Exploring the interface of a nanobody and a Marivirga protein

The target is the secretion system C-terminal sorting domain-containing protein from Marivirga lumbricoides.

Target sequence: MNKKCFFIPLVFFFILLSCKEEEVTQDIEAILSEIKVYPNPATEVIYFKLENRLEEAISFEIIDVSGKTELSGQVSFKNSEEQSIEIGHLKGGLYLIYFKLDNAETVKQIIKDDL

Starting nanobody sequence: DVQLVESGGGLVQAGGSLRVSCAASGRSISDYAMGWFRQAPGKEREFVAAISKSDGVTYYADSVKGRFTISRDSAKNTVYLQMNSLKPEDTAVYYCAAASDTRGFRPYSESGYDYWGQGTQVTVSS

Predicted starting complex, target first:
């Protein structure tokens, strides 16, 4: 009888590949999720706050409901827990704010008020 | 008052890199938010990049994000725009601008800036 372990190694290899999830680095996604954005609703200024110290600058995009990017840039919390973003020129409405660092991403929502 | 002088413009091939500089005199650039604008032939001047007074926030036009980096060197009283992966559509006169400390700084608007340089030409050939 053929004692071919080819089928068993393939299945075993697939199972091992599917289970190879290692987190040996800082959990950047968890850190990004801690970013606070306020006030909500906002008129002239929003603040990004992150209490956890992070040396790298974080990419951000502010996107309207149509998918148009209205503001994009980077924010650094290296020397301050809080940074301000001027938004007074944006139309009133709902906006999504994407924060990205490395391969991690999080999204926050704000309402821009024209008052 | 602050006076702003741009330099470092020139001719570069598409895909190449160039750094333009904005040297300030009269006042320290640490007192200002700083911006870069550009004007291509036959077009309105448009926002490129800005850096907050604290250096904690940088802003980019969608057309340049991921390719351009604004930075400040307070010791040299100079603001830089590092331009990578240049495209022919980046061809323009690049202007440096400074915003006085005001509440409601508006990085994308020309009216938010009180002081302007005379510009430096960047030409990207295919």
């Amino acid at each position: 009888m053929n004692k071919k372990c080819f089928f068993i190694p393939l299945v075993f290899f697939f199972i091992l590949l599917s289970c190879k999830e290692e987190e040996v680095t800082q959990d950047i996604e968890a850190i990004l999720s801690e970013i606070k954005v306020y006030p909500n609703p906002a008129t002239e200024v929003i603040y990004f706050k992150l209490e956890n110290r992070l040396e790298e600058a974080i990419s951000f995009e502010i996107i309207d409901v149509s998918g148009k990017t209205e503001l994009s840039g980077q924010v650094s919390f290296k020397n301050s827990e809080e940074q301000s973003i001027e938004i007074g020129h944006l139309k009133g409405g709902l906006y999504l704010i994407y924060f990205k660092l490395d391969n991690a991403e999080t999204v926050k929502q704000i309402i821009k008020d024209d008052l | 008052d602050v006076q702003l002088v741009e330099s470092g413009g020139g001719l570069v091939q598409a895909g190449g890199s160039l750094r333009v500089s904005c040297a300030a005199s009269g006042r320290s650039i640490s007192d200002y938010a700083m911006g870069w604008f550009r004007q291509a032939p036959g077009k309105e001047r448009e926002f490129v990049a800005a850096i907050s007074k604290s250096d904690g926030v940088t802003y980019y036009a969608d057309s340049v994000k991921g390719r351009f980096t604004i930075s400040r060197d307070s010791a040299k009283n100079t603001v830089y725009l590092q331009m990578n992966s240049l495209k022919p559509e980046d061809t323009a006169v690049y202007y440096c601008a400074a915003a006085s400390d005001t509440r409601g700084f508006r990085p994308y608007s020309e009216s938010g800036y009180d002081y302007w340089g005379q510009g430096t030409q960047v030409t990207v050939s295919s």

All structures and changes in binding described here come from computation, not experiment.

What happens when the nanobody takes on both Gly56Leu in CDR2 and Gly104Asn in CDR3, numbering sequentially along each chain? The modelled interaction gets much weaker. Originally, Gly56 makes a backbone hydrogen bond with target Ser76, and Gly104 only grazes target Glu86. The mutant cannot be placed reliably on the target, and this pairing cannot show which replacement is responsible. The starting sequence remains the working design.

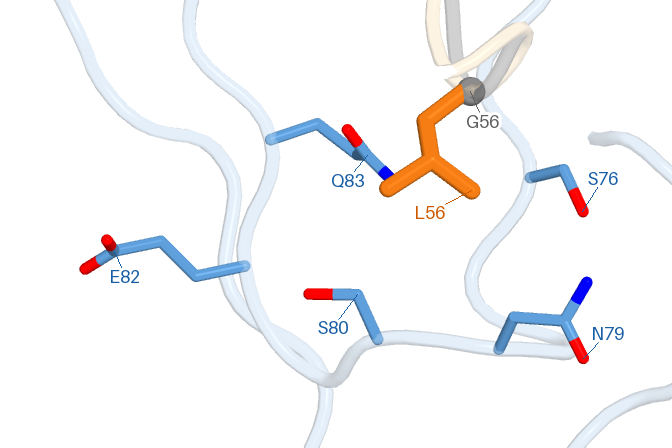
Gly56Leu overlaid on the earlier pose, with the old residue gray, the new one orange and target residues, including Ser76 and Gln83, blue. Each close-up shows one of several predicted models, with close polar atoms joined by dashes; the text follows the consensus of the predictions, so the two can differ.

How does Gly56Gln fare alone? It is predicted to diminish binding. Glutamine keeps the backbone bond to target Ser76, adds another hydrogen bond to it and rests against target Gln83, while binder Tyr59 gains contact with target Leu71. However, binder Ser54 loses its hydrogen bond to Gln83, so the longer side chain may disturb more than it adds.

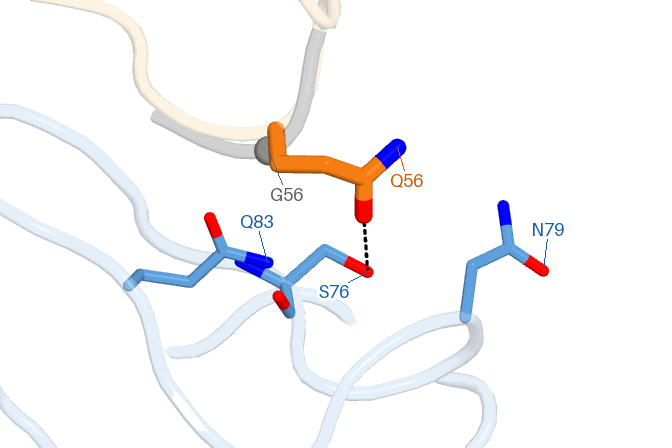
Gly56Gln beside target Ser76, Asn79 and Gln83.

What about Tyr59Trp in CDR2 together with Phe105Leu in CDR3? The pair is predicted to be damaging. Tyr59 lies against the target's hydrophobic Phe60 and Ile85, whereas tryptophan only skims the surface, and binder Tyr60 loses one hydrogen bond to target Ser72. Position 105 makes little contact either way. A poor fit for the larger ring is plausible, though neither replacement is isolated.

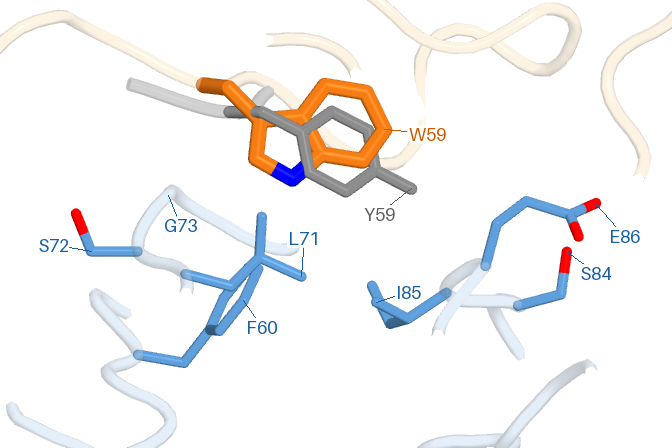
Tyr59Trp with target residues including Phe60, Leu71 and Ile85.

What does Tyr108Lys do in CDR3? It is predicted to diminish binding sharply. The tyrosine leans on target Leu71 and hydrogen-bonds to the backbone of target Ser72. With lysine, no dependable binding arrangement emerges, which suggests that the starting design relies on those contacts.

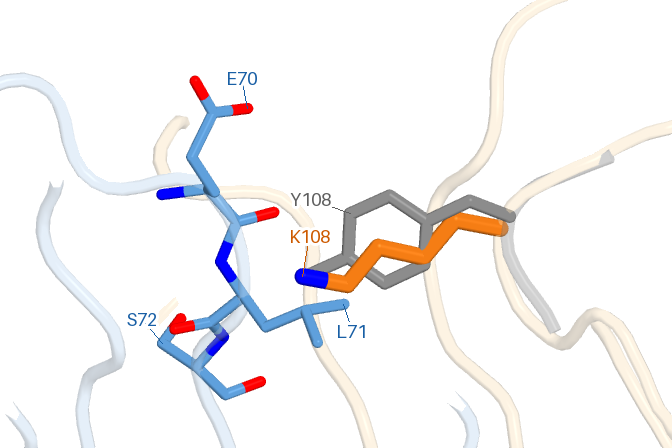
Tyr108Lys superimposed on the earlier pose, near target Glu70, Leu71 and Ser72.

How does the interface respond to Val57Leu in CDR2? The modelled interaction gets weaker. Valine nestles against target Phe60, Gln83 and Ile85, while the mutant's placement is uncertain. Leucine is also hydrophobic but reaches farther, so shape probably matters here.

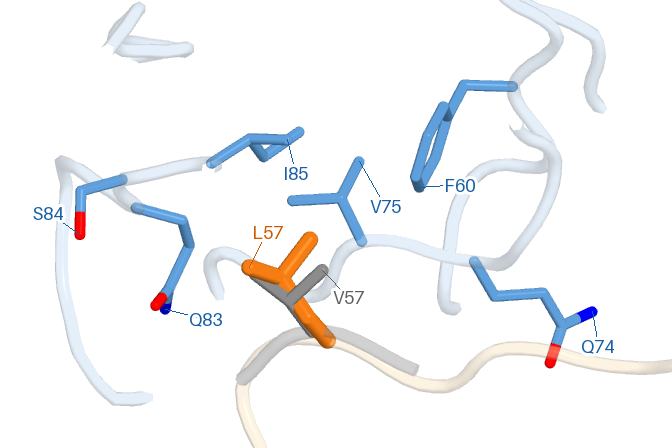
Val57Leu among target residues including Phe60, Gln83 and Ile85.

And Thr58Ser, one position along? This replacement is predicted to boost binding, and it joins the working design. Serine preserves the backbone pairing with Gln74, in a target strand, although threonine's additional hydrogen bond to that backbone disappears. Chemically, the hydroxyl stays and a methyl group goes. The contacts do not explain the gain.

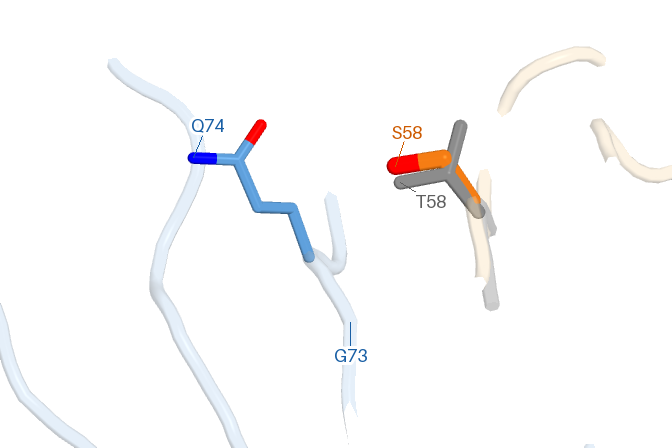
Thr58Ser alongside target Gly73 and Gln74.

What if that serine is then replaced, in Ser58Val? Predicted binding becomes much weaker, so serine stays. Valine holds the same backbone bond and even adds side-chain contact with target Gln74. Because it is branched like threonine and has no hydroxyl, the three residues together suggest a preference for a small, polar side chain.

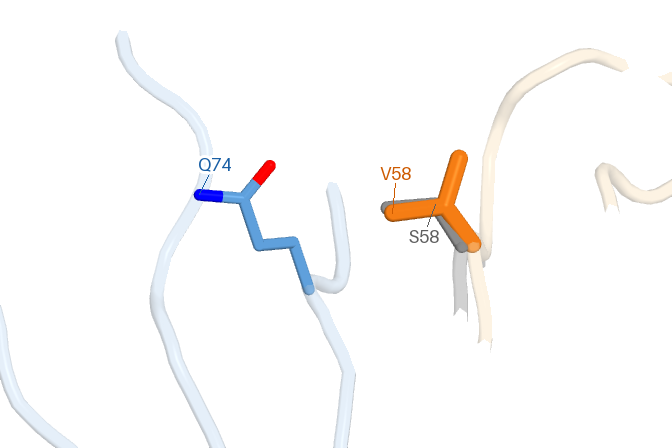
Ser58Val next to target Gln74.

What comes of Ser54Leu, also in CDR2? It is predicted to be damaging. Serine hydrogen-bonds to target Gln83, but leucine finds no lasting contact with the target. Its hydrocarbon side chain cannot form such a bond, which probably accounts for the loss.

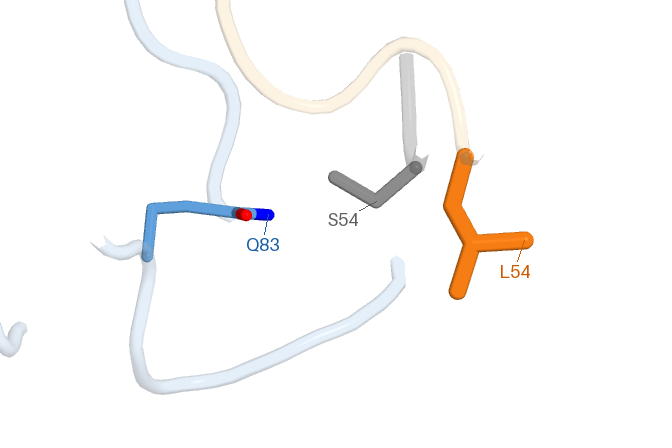
Ser54Leu shown with target Gln83.

How does Arg106Asn in CDR3 compare with the working design? The modelled interaction gets stronger, and Asn106 is carried forward with Ser58. Both arginine and asparagine sit against His89 in a target loop, so the contacts offer no clear reason. A shorter, uncharged side chain may simply settle there more easily.

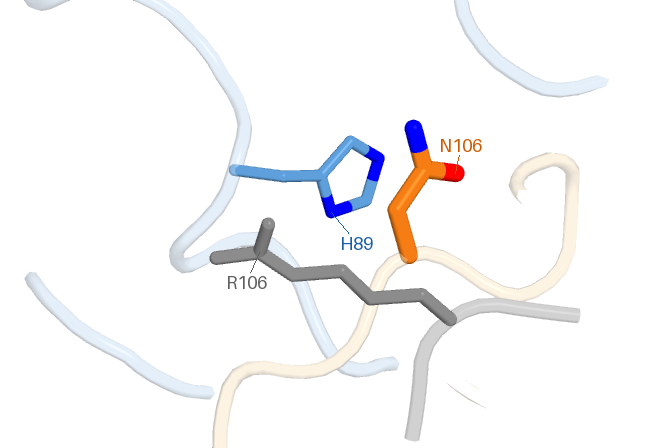
Arg106Asn beside target His89.

What does Gly56Leu do by itself in this updated design? It is predicted to be severely damaging. Where glycine pairs its backbone with target Ser76, the leucine mutant has no trustworthy bound position. Leucine alone is therefore enough to cause a large loss in this background, perhaps because hydrophobic bulk suits these polar surroundings poorly.

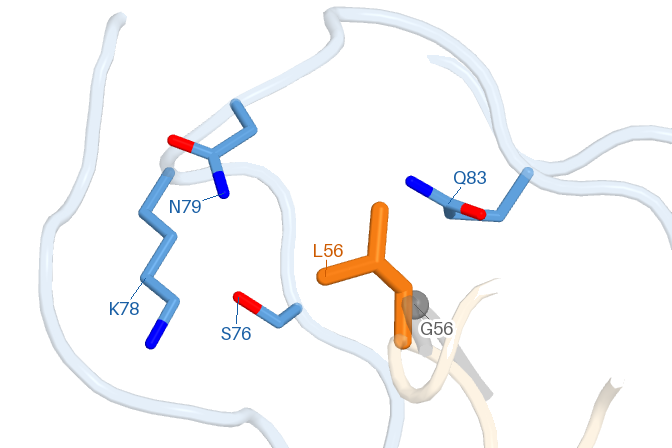
Gly56Leu with target Ser76, Lys78, Asn79 and Gln83.

What is the effect of Asn106Gln, which lengthens the side chain by one carbon? The modelled interaction weakens, and asparagine stays. Contact with target His89 persists, but two hydrogen bonds vanish elsewhere: binder Ser54 to target Gln83, and binder Lys65 to target Ser72. The extra length may shift how the nanobody sits, consistent with asparagine also outperforming arginine.

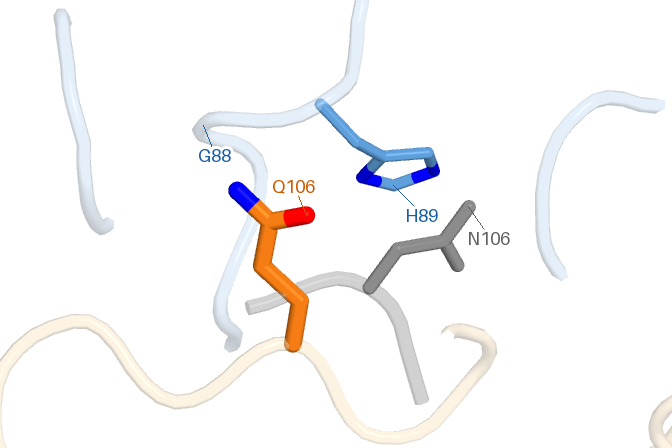
Asn106Gln near target Gly88 and His89.

What happens when Ser54Asn and Tyr108Lys arrive together? The combination is predicted to be advantageous, and both enter the working design. Asn54 maintains the hydrogen bond to target Gln83, as its amide is well equipped to do. Lys108 exchanges tyrosine's contacts with target Leu71 and Ser72 for a hydrogen bond to the backbone of target Glu70, and binder Tyr59 regains contact with target Ile85.

Tyr108Lys alone is predicted to be very damaging in the starting design, so its effect appears to depend on context. Here it is accompanied by Asn54, Ser58 and Asn106, and neither new replacement can take sole credit.

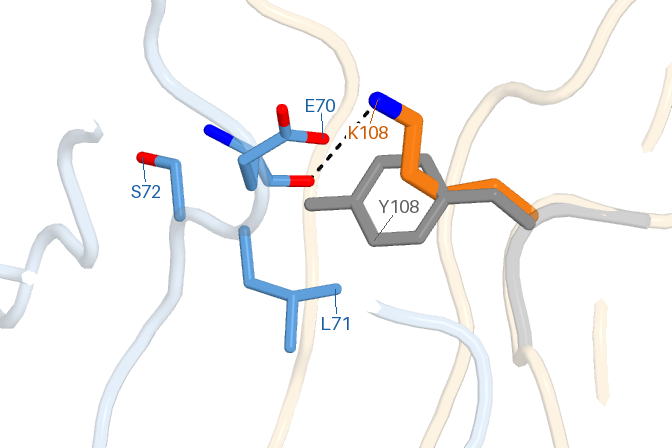
Tyr108Lys with target Glu70, Leu71 and Ser72.

What follows from removing an aromatic ring with Phe105Ala? It is predicted to be tolerated, with binding about the same, and the working design keeps phenylalanine. Both residues merely brush target Glu86 and His89, so the ring probably contributes little to the interface.

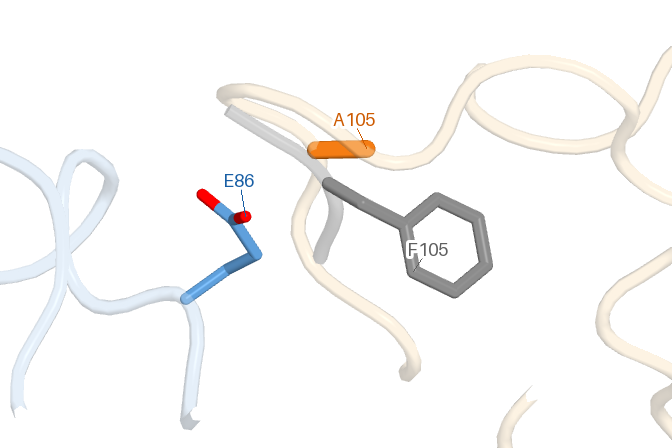
Phe105Ala near target Glu86.

How does Gly56Ser fare? The modelled interaction is essentially unchanged, and glycine is retained. Serine keeps the backbone bond to target Ser76 and both touches and hydrogen-bonds to target Gln83. A small polar side chain seems to fit, although its extra contacts bring no clear benefit.

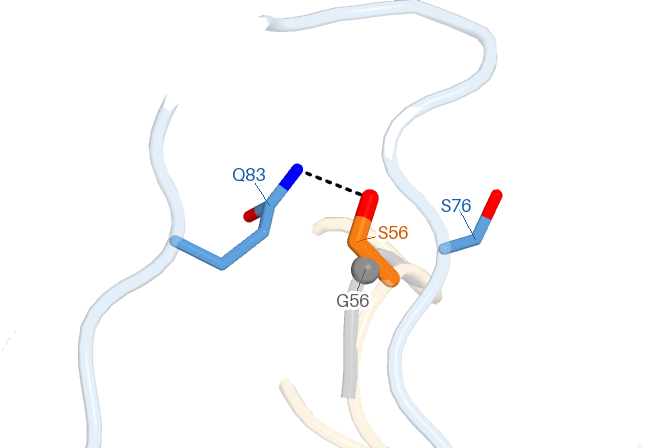
Gly56Ser beside target Ser76 and Gln83.

What about Tyr59Phe, which removes only a hydroxyl? Predicted binding holds steady, and tyrosine stays. Either ring lies against target Phe60, Leu71 and Ile85, suggesting that the ring matters more than the hydroxyl on this hydrophobic patch. Binder Phe105 also gains contact with target Glu86 and a backbone hydrogen bond to target His89, without a net advantage.

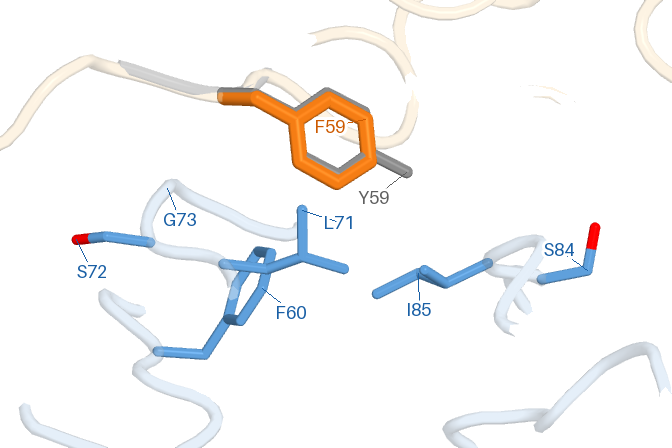
Tyr59Phe among target residues including Phe60, Leu71 and Ile85.

What does Gly56Val do? It is predicted to diminish binding greatly and is not kept. Valine preserves the backbone bond to target Ser76 and presses against target Gln83, but binder Asn54 loses its hydrogen bond to Gln83 and binder Val57 loses its contact with that same residue. The branched side chain appears to crowd out its neighbours.

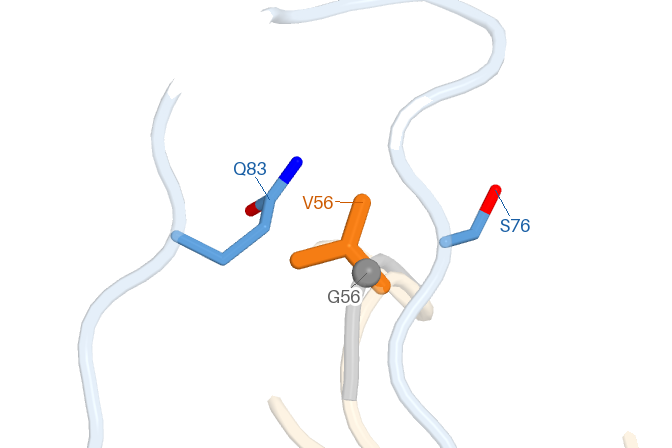
Gly56Val next to target Ser76 and Gln83.

The best design overall carries Ser54Asn, Thr58Ser, Arg106Asn and Tyr108Lys. It is predicted to bind far more strongly than the starting nanobody, with a confidently modelled interface.

Final sequence: DVQLVESGGGLVQAGGSLRVSCAASGRSISDYAMGWFRQAPGKEREFVAAISKNDGVSYYADSVKGRFTISRDSAKNTVYLQMNSLKPEDTAVYYCAAASDTRGFNPKSESGYDYWGQGTQVTVSS

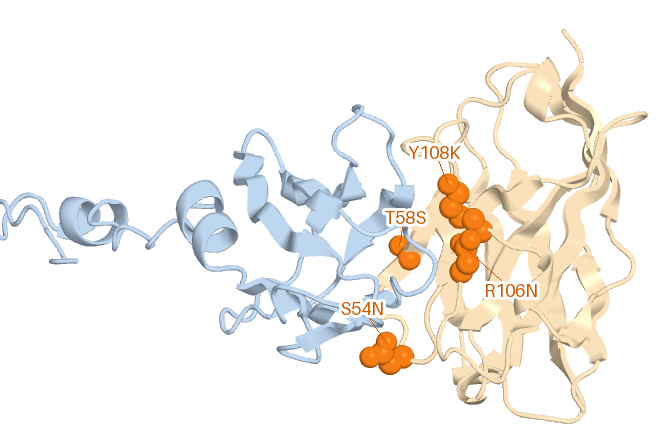
The whole final complex, with the target pale blue, the binder pale orange and side chains that differ from the start as orange spheres.

The predictions favor a binder whose backbone pairs with the target's: Gly56, Ser58 and framework Tyr60 bond to target Ser76, Gln74 and Ser72, respectively. Alongside them, binder Val57, Tyr59 and Pro107 cover the hydrophobic patch of target Phe60, Leu71 and Ile85, while framework Lys65 forms a salt bridge with target Glu61.

In CDR2, the favored residues are a hydrogen-bonding partner for target Gln83 at position 54, glycine or serine at 56, valine at 57, serine at 58 and a single aromatic ring at 59. In CDR3, the backbone of Gly104 bonds to target Glu86, a short amide suits 106, and 105 tolerates losing its ring. Lysine at 108 reaches the backbone of target Glu70, but is supported only in the company of the other retained replacements.

The models argue against leucine at binder positions 54 and 57, valine at 58, longer side chains at 106 and possibly tryptophan at 59. Their most consistent warning is against bulk at 56, especially hydrophobic bulk, where a new contact can cost the neighbours theirs.